# A nanobody against a muconolactone isomerase domain

The target was a muconolactone isomerase domain-containing protein from Geotalea uraniireducens.

Target sequence: MKAPGGEMLFLIIEKAIGQIPKEALEASGRCADYFAALKEKGKLKGNYHFAGIAGGAYILDVESNDELGETIIKSPFYKYTSRDIFPLMDERRLIEAEKIAAMN

Starting nanobody (VHH) sequence: QVQLVESGGGLVQPGGSLRLSCVDSRSISNAVALNWYRQAPGKERELVAALLLMGITVYADSVKGRFTISRDNAKNTVYLQMRDLKPEDTAVYYCNLKRSSKEENPPWGQGTQVTVSS

In silico complex, binder last:
């Protein structure tokens, strides 16, 4: 079911952890398919590899923390990677909050 | 017939170094796996190194710390830098590039012979 306004944005920064076993070869193709499917559903707003170093970053547009968690855990590369997750704030709301803070 | 061309093999003494190259006429930028395999006489082909999405690398235990896989997307080339070579590294080395999850049988090239002997 398509929900209007999946307006919770998260930046995910991932890197490989430890020694990567060769079973990861099979998972690499499944990971590409998984992210392509997320993009088709409008859940993946950007997906980038770091220039010059291993790792990457992507932006998820989800409706809840539960959806965020499930989306990350279902990635075929989940068990081979660690990640930092940063909730993102709408620029307009940041500007408004700054106006209110200046009144204090 | 897809043309993958391995090169850079040769005869080298133990402890020596070689850099293998694999050139593909097609773009490798979005490949899901860029692999090097080797096959010694009387043995099955085995994975030596792979470069996966997000720059993740995989190495066989026997070559860790000695071999490094890399690529140059502008040249459509995958490299295998081999250092501290040992007689057990003697084999024909093949590259095998999986361009998408749906490519179940990526083509093989002719291979390049590496011989480590005093």
């Amino acid at each position: 079911m398509k929900a209007p306004g999946g307006e919770m944005l998260f930046l995910i920064i991932e890197k490989a952890i430890g020694q990567i076993p060769k079973e990861a070869l099979e998972a690499s193709g499944r990971c590409a398919d998984y992210f392509a499917a997320l993009k088709e559903k409008g859940k993946l707003k950007g997906n980038y590899h770091f220039a010059g170093i291993a790792g990457g970053a992507y932006i998820l547009d989800v409706e809840s923390n539960d959806e965020l968690g499930e989306t990350i855990i279902k990635s075929p590369f989940y068990k081979y990677t660690s990640r930092d997750i940063f909730p993102l704030m709408d620029e307009r709301r940041l500007i408004e909050a700054e106006k209110i803070a200046a009144m204090n | 017939q897809v043309q993958l061309v391995e090169s850079g093999g040769g005869l080298v003494q133990p402890g020596g170094s070689l850099r293998l190259s694999c050139v593909d006429s097609r773009s490798i930028s979005n490949a899901v796996a860029l692999n090097w395999y080797r096959q010694a006489p009387g043995k099955e082909r085995e994975l030596v190194a792979a470069l996966l999405l997000m720059g993740i690398t995989v190495y066989a235990d026997s070559v860790k710390g000695r071999f490094t896989i890399s690529r140059d997307n502008a040249k459509n080339t995958v490299y295998l830098q081999m250092r501290d070579l040992k007689p057990e590294d003697t084999a024909v080395y093949y590259c095998n590039l999986k361009r998408s999850s749906k490519e179940e049988n990526p083509p093989w090239g002719q291979g390049t012979q590496v011989t480590v002997s005093s």

Residues are numbered sequentially along each chain, not by an antibody scheme. The site combined a helical face of the target, including Leu25, Ser28, Gly29 and Asp33, with strand residues such as Glu14 and Ala16 and loop residues such as Ile20 and Phe77. The starting binder met it mostly through CDR2, with help from Val32 in CDR1, Ser101 in CDR3, and Leu47 and Lys64 in the framework.

All structures and outcomes reported here were computed, not measured. Each candidate was made from, and compared with, the best design so far, called the baseline.

## The CDR2 loop

The L53V/T57N candidate was predicted to bind the target more tightly than the starting design. Binder Leu53 had packed on target Ala32 and Phe77, with a backbone hydrogen bond to Ser28. The shorter valine kept that bond and Phe77, and traded Ala32 for packing on Ser28 and Cys31. Binder Thr57 had only grazed target Ile20, whereas Asn57 rested on target Ala54. Binder Met54 also shifted, leaving target Glu14, Gly55 and Gly56 for Phe35, Asn47 and Tyr58. Neither replacement could be credited alone, and both entered the baseline.

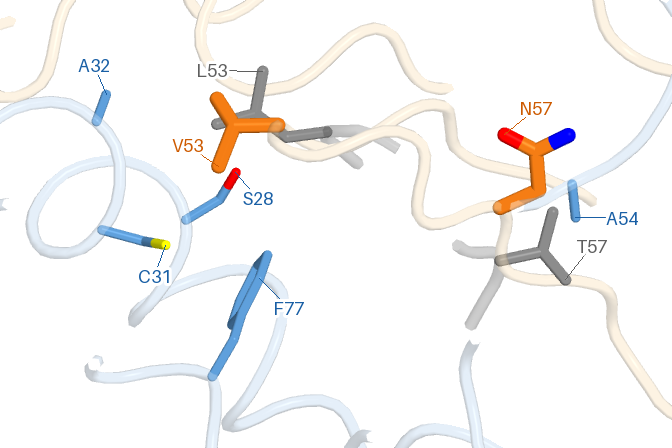
L53V/T57N near target Ser28, Cys31, Ala54 and Phe77, with old side chains in gray, new ones in orange and target residues in blue. Here and below, any dashes link polar atoms that lie close in one sampled model; a bond that most other predictions lack is treated as absent in the text.

For I56Y, the prediction was better binding. Binder Ile56 had packed on target Lys15, Ala16, Phe77 and Thr81. Tyrosine kept these, extended to Glu14, Ile20 and Gly55, and hydrogen-bonded to Glu14. A broad ring with a polar tip probably suited this mixed surface. Binder Val58 gained target Pro21 and Lys22, although Met54 lost target Asn47 and Phe77. I56Y was carried forward.

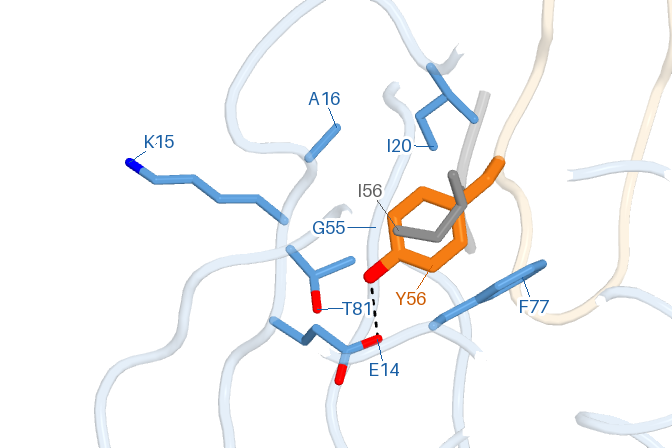
I56Y among target Glu14, Lys15, Ala16, Ile20, Phe77 and Thr81.

## The helical face

Taken on its own, V32T appeared binding-neutral in the model. Like valine, threonine at this CDR1 position packed on target Gly29 and made a backbone hydrogen bond to Ser28. The two side chains are similar in shape, and the added hydroxyl evidently brought little. The baseline kept Val32.

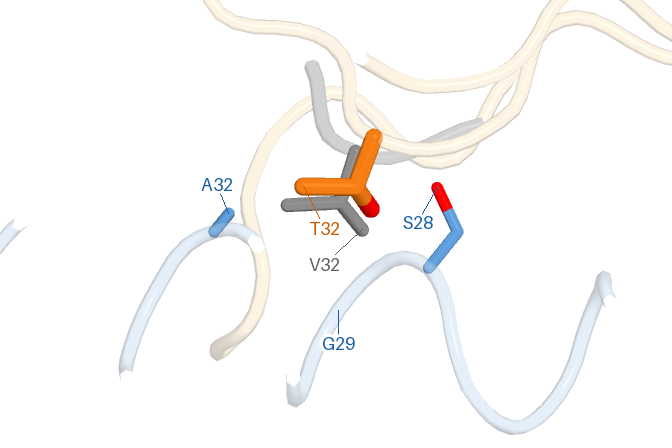
V32T beside target Ser28, Gly29 and Ala32.

A50H/N57I, applied to this binder, yielded a much looser predicted complex. Binder His50 packed on target Leu25 as alanine had, and Ile57 brushed Ile20 as lightly as asparagine did in the baseline. However, binder Leu47 lost target Leu25, and Tyr59 lost a backbone hydrogen bond to target Gln19. The histidine ring may have crowded the helix, but its effect could not be separated from that of Ile57. Both were dropped.

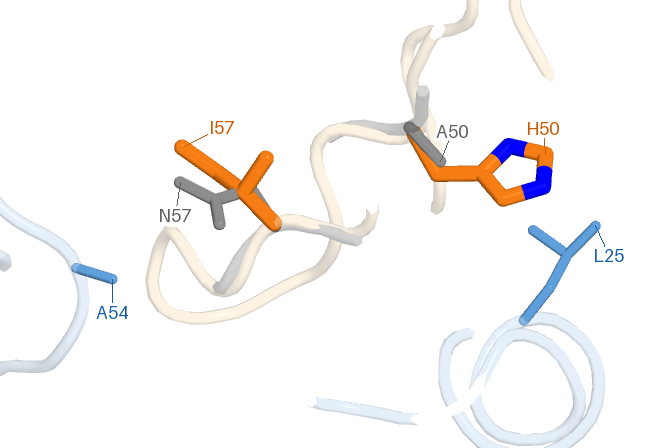
A50H/N57I with target Leu25 and Ala54.

## The CDR2 tip and the target's strands

When binding was modelled for M54T/G55H, the result was a large loss relative to the baseline. Binder Met54 had packed on target Phe35 and Tyr58, while binder Gly55 lay loosely by target His49, Ala54 and Gly55. The candidate had no reliable pose from which to read new contacts. Threonine's shorter reach or histidine's bulk could have been responsible, and neither was kept.

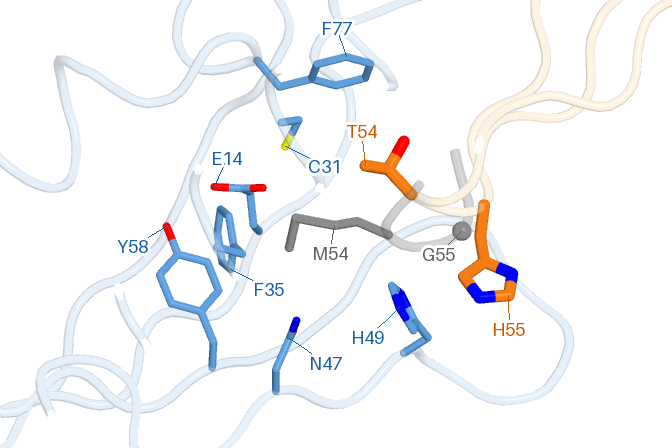
M54T/G55H near target Phe35, Asn47, His49 and Tyr58.

The predicted effect of M54R on binding was favorable. Arginine preserved methionine's packing on target Phe35 and Tyr58 and added Cys31. It also formed a salt bridge with target Glu14 and a hydrogen bond to Asn47. The likely advantage was a similarly long, flexible chain ending in a positive charge that could reach the glutamate. Arg54 joined the baseline.

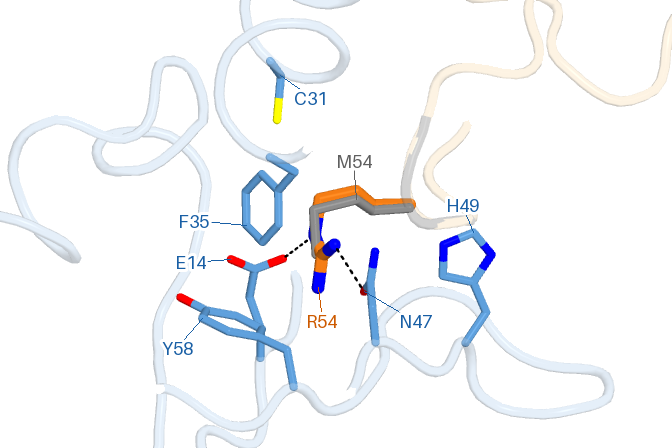
M54R among target Glu14, Cys31, Phe35, Asn47 and Tyr58.

Taken alone, Y56E was expected to bind far less tightly than the baseline. Binder Tyr56 had covered the target's Glu14 to Ala16 stretch along with Gly55, Phe77 and Thr81, and no dependable pose emerged without it. Glutamate removed the ring and may have brought a like charge near target Glu14. Tyr56 stayed.

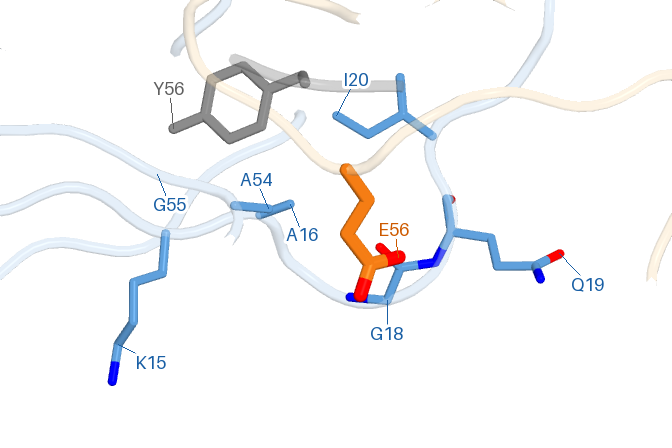
Y56E near target Lys15, Ala16, Ile20 and Gly55.

## Around target Leu25 and Gly29

With A50S, computed binding was about the same. Binder Ala50 had packed on target Leu25, and serine made only slight contact with it. A small polar residue thus seemed tolerable here but offered no advantage, so alanine remained.

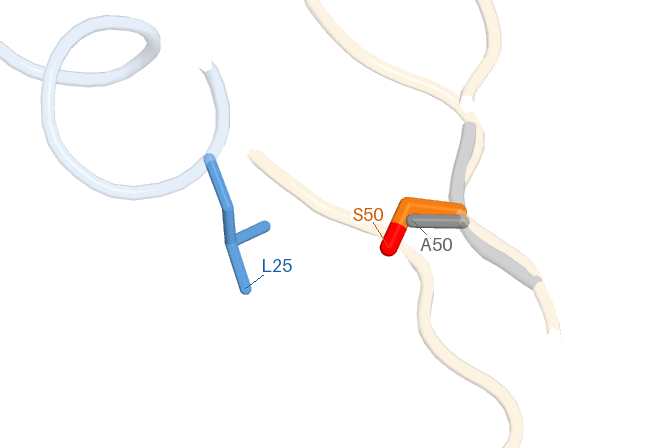
A50S beside target Leu25.

On its own, V32L appeared to strongly disfavor binding in the prediction. Leucine kept valine's backbone bond to target Ser28 and its packing on Gly29, and also reached Ala32. Meanwhile binder Ala50 lost target Leu25, and Arg54 exchanged target Cys31 and Phe35 for Gly55 and the Tyr48 backbone. The longer side chain may have altered how the binder sat on the helix, though the contacts did not explain so large a loss. It was discarded.

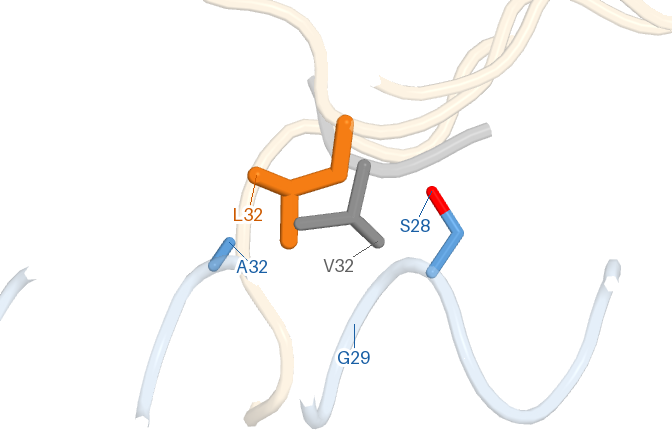
V32L against target Ser28, Gly29 and Ala32.

Applying A50I gave a looser binder in the model. Isoleucine still packed on target Leu25, but binder Leu47 and Val58 both lost that residue, and Leu52 lost target Ser28. Leu47 had also come away in the His50 candidate, which suggested that bulk at position 50 held its neighbors off the helix. Ala50 was retained.

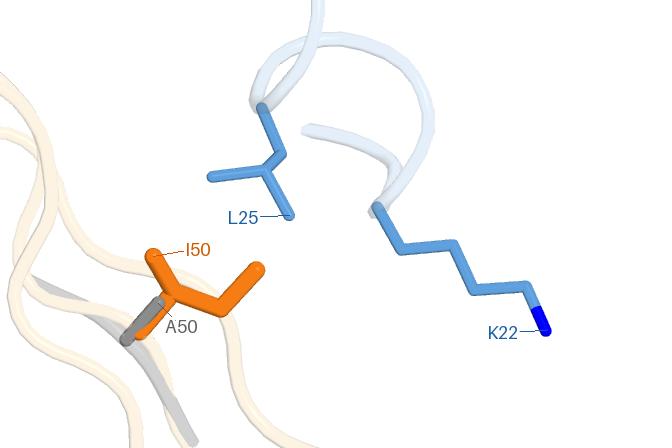
A50I with target Lys22 and Leu25.

## CDR2 beside the target's loops

Binding was next computed for Y56R and fell far below the baseline. No trustworthy pose showed a substitute for tyrosine's broad packing and its hydrogen bond to target Glu14. Since both charges had fared badly, loss of the aromatic ring was a more economical explanation than repulsion alone. The baseline was unchanged.

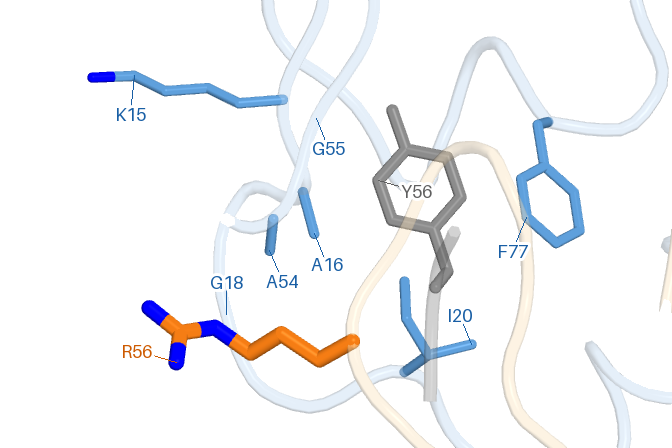
Y56R near target Lys15, Ala16, Ile20 and Phe77.

The modelled effect of N57W was neutral. Where binder Asn57 had hardly met target Ile20, tryptophan packed on Ile53 and Ala54, and a backbone hydrogen bond formed between binder Gly55 and target Gly55. The extra contact brought no predicted benefit, perhaps because it was peripheral. Asn57 stayed.

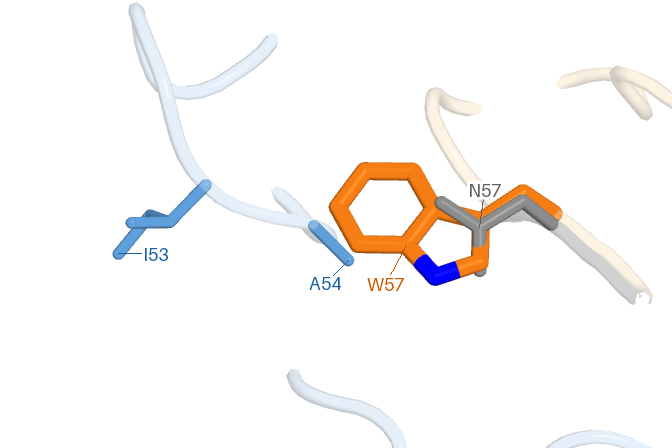
N57W beside target Ile53 and Ala54.

## CDR1 and CDR3 on the helix

The V32Y/S101H candidate was predicted to bind less tightly than the baseline. Binder Tyr32 kept valine's contacts and added packing on target Ser28. His101 retained serine's hydrogen bond to target Asp33 but packed there instead of on Gly29. Binder Arg54 lost target Cys31 and gained Gly55. Either larger side chain might have fitted the helix poorly. The loss was milder than with leucine, so size at position 32 was not the whole explanation. Neither replacement was adopted.

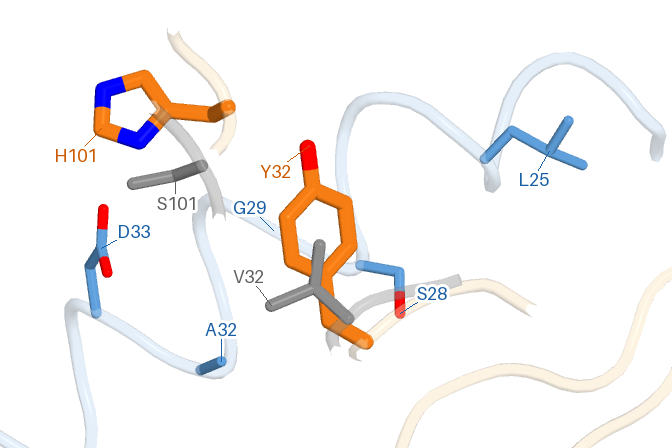
V32Y/S101H along target Ser28, Gly29, Ala32 and Asp33.

## The CDR2 tip and flank

For G55A/Y56D, predicted binding was much worse. Binder Gly55 had contributed little contact, whereas Tyr56 had spanned target Glu14, Ala16 and Phe77, and the candidate could not be placed with confidence. The result fitted the earlier losses on removing the ring, although a contribution from alanine could not be excluded. Both were set aside.

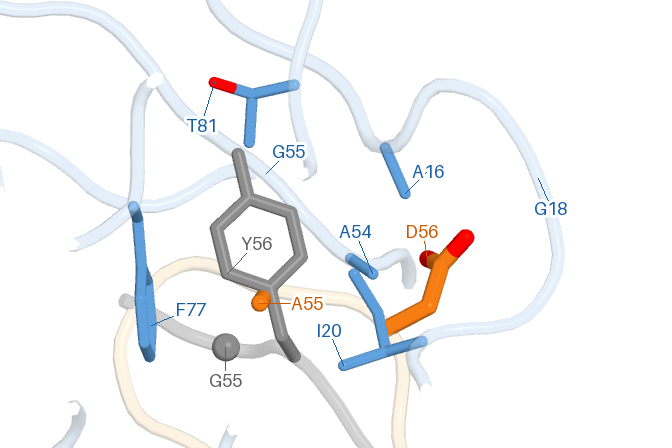
G55A/Y56D, laid onto the earlier design's pose, near target Ala16, Ile20, Phe77 and Thr81.

Taken by itself, G55D appeared to favor binding in the model. Like the glycine before it, aspartate scarcely met the target, only skimming Ala54. Binder Val53 gained target Ala32, and Arg54 traded target Cys31 and Phe35 for Gly55 and a hydrogen bond to the Tyr48 backbone. Aspartate may have acted through loop shape, but Arg54 had shifted the same way in V32L, so the contacts left the gain unexplained. Asp55 was carried forward.

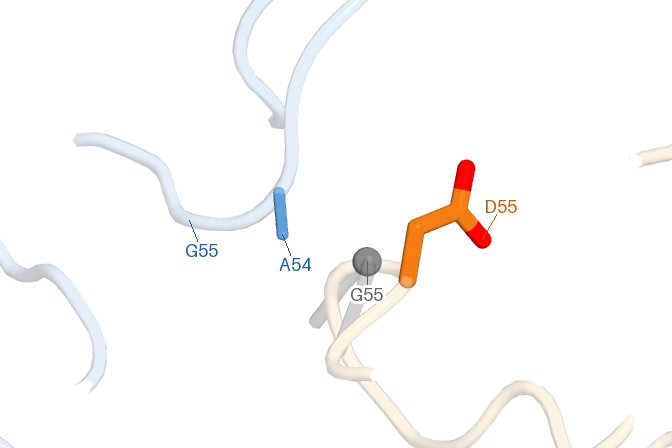
G55D beside target Ala54 and Gly55.

Y59W, applied to this baseline, yielded a binder of equivalent predicted strength. Binder Tyr59 had made only glancing contact with target Gln19, and Trp59 formed a backbone hydrogen bond to it. That bond did not require the larger ring, having also been seen earlier with tyrosine. Tyr59 was kept.

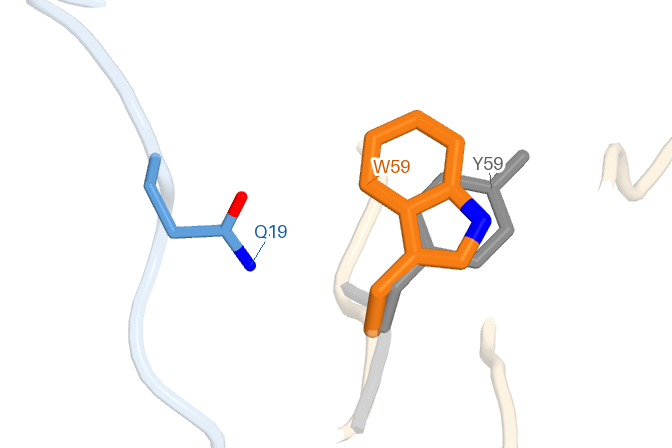
Y59W next to target Gln19.

## The assembled interface

The best design overall carried L53V/M54R/G55D/I56Y/T57N, all in CDR2. It was predicted to bind far better than the starting nanobody, with a confidently modelled interface.

Final sequence: QVQLVESGGGLVQPGGSLRLSCVDSRSISNAVALNWYRQAPGKERELVAALLVRDYNVYADSVKGRFTISRDNAKNTVYLQMRDLKPEDTAVYYCNLKRSSKEENPPWGQGTQVTVSS

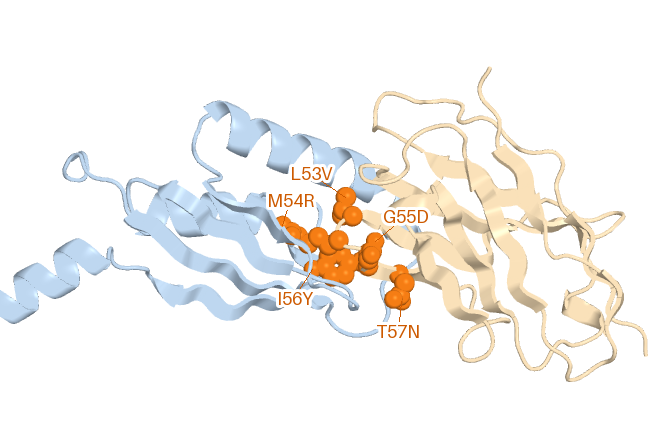
The final complex, with the target in pale blue, the binder in pale orange and side chains that differ from the start as orange spheres.

The predictions favored an interface carried by CDR2. At binder position 56 they preferred tyrosine, lying across target Ala16, Ile20 and Phe77 and hydrogen-bonding to Glu14. At 54 they preferred arginine, long enough to pair with target Glu14 and reach Asn47. Aspartate was favored at 55 despite little direct contact, while Val53 and Asn57 were supported only as a pair.

Along the target's helix, the predictions favored compact side chains: alanine or serine at binder position 50, and valine or threonine at 32. These accompanied hydrophobic packing by binder Leu47, Leu52 and Val58 around target Leu25, and a hydrogen bond from Ser101 to target Asp33. They argued against charged replacements for Tyr56 and added bulk at 32 or 50, and showed no benefit from tryptophan at 57 or 59.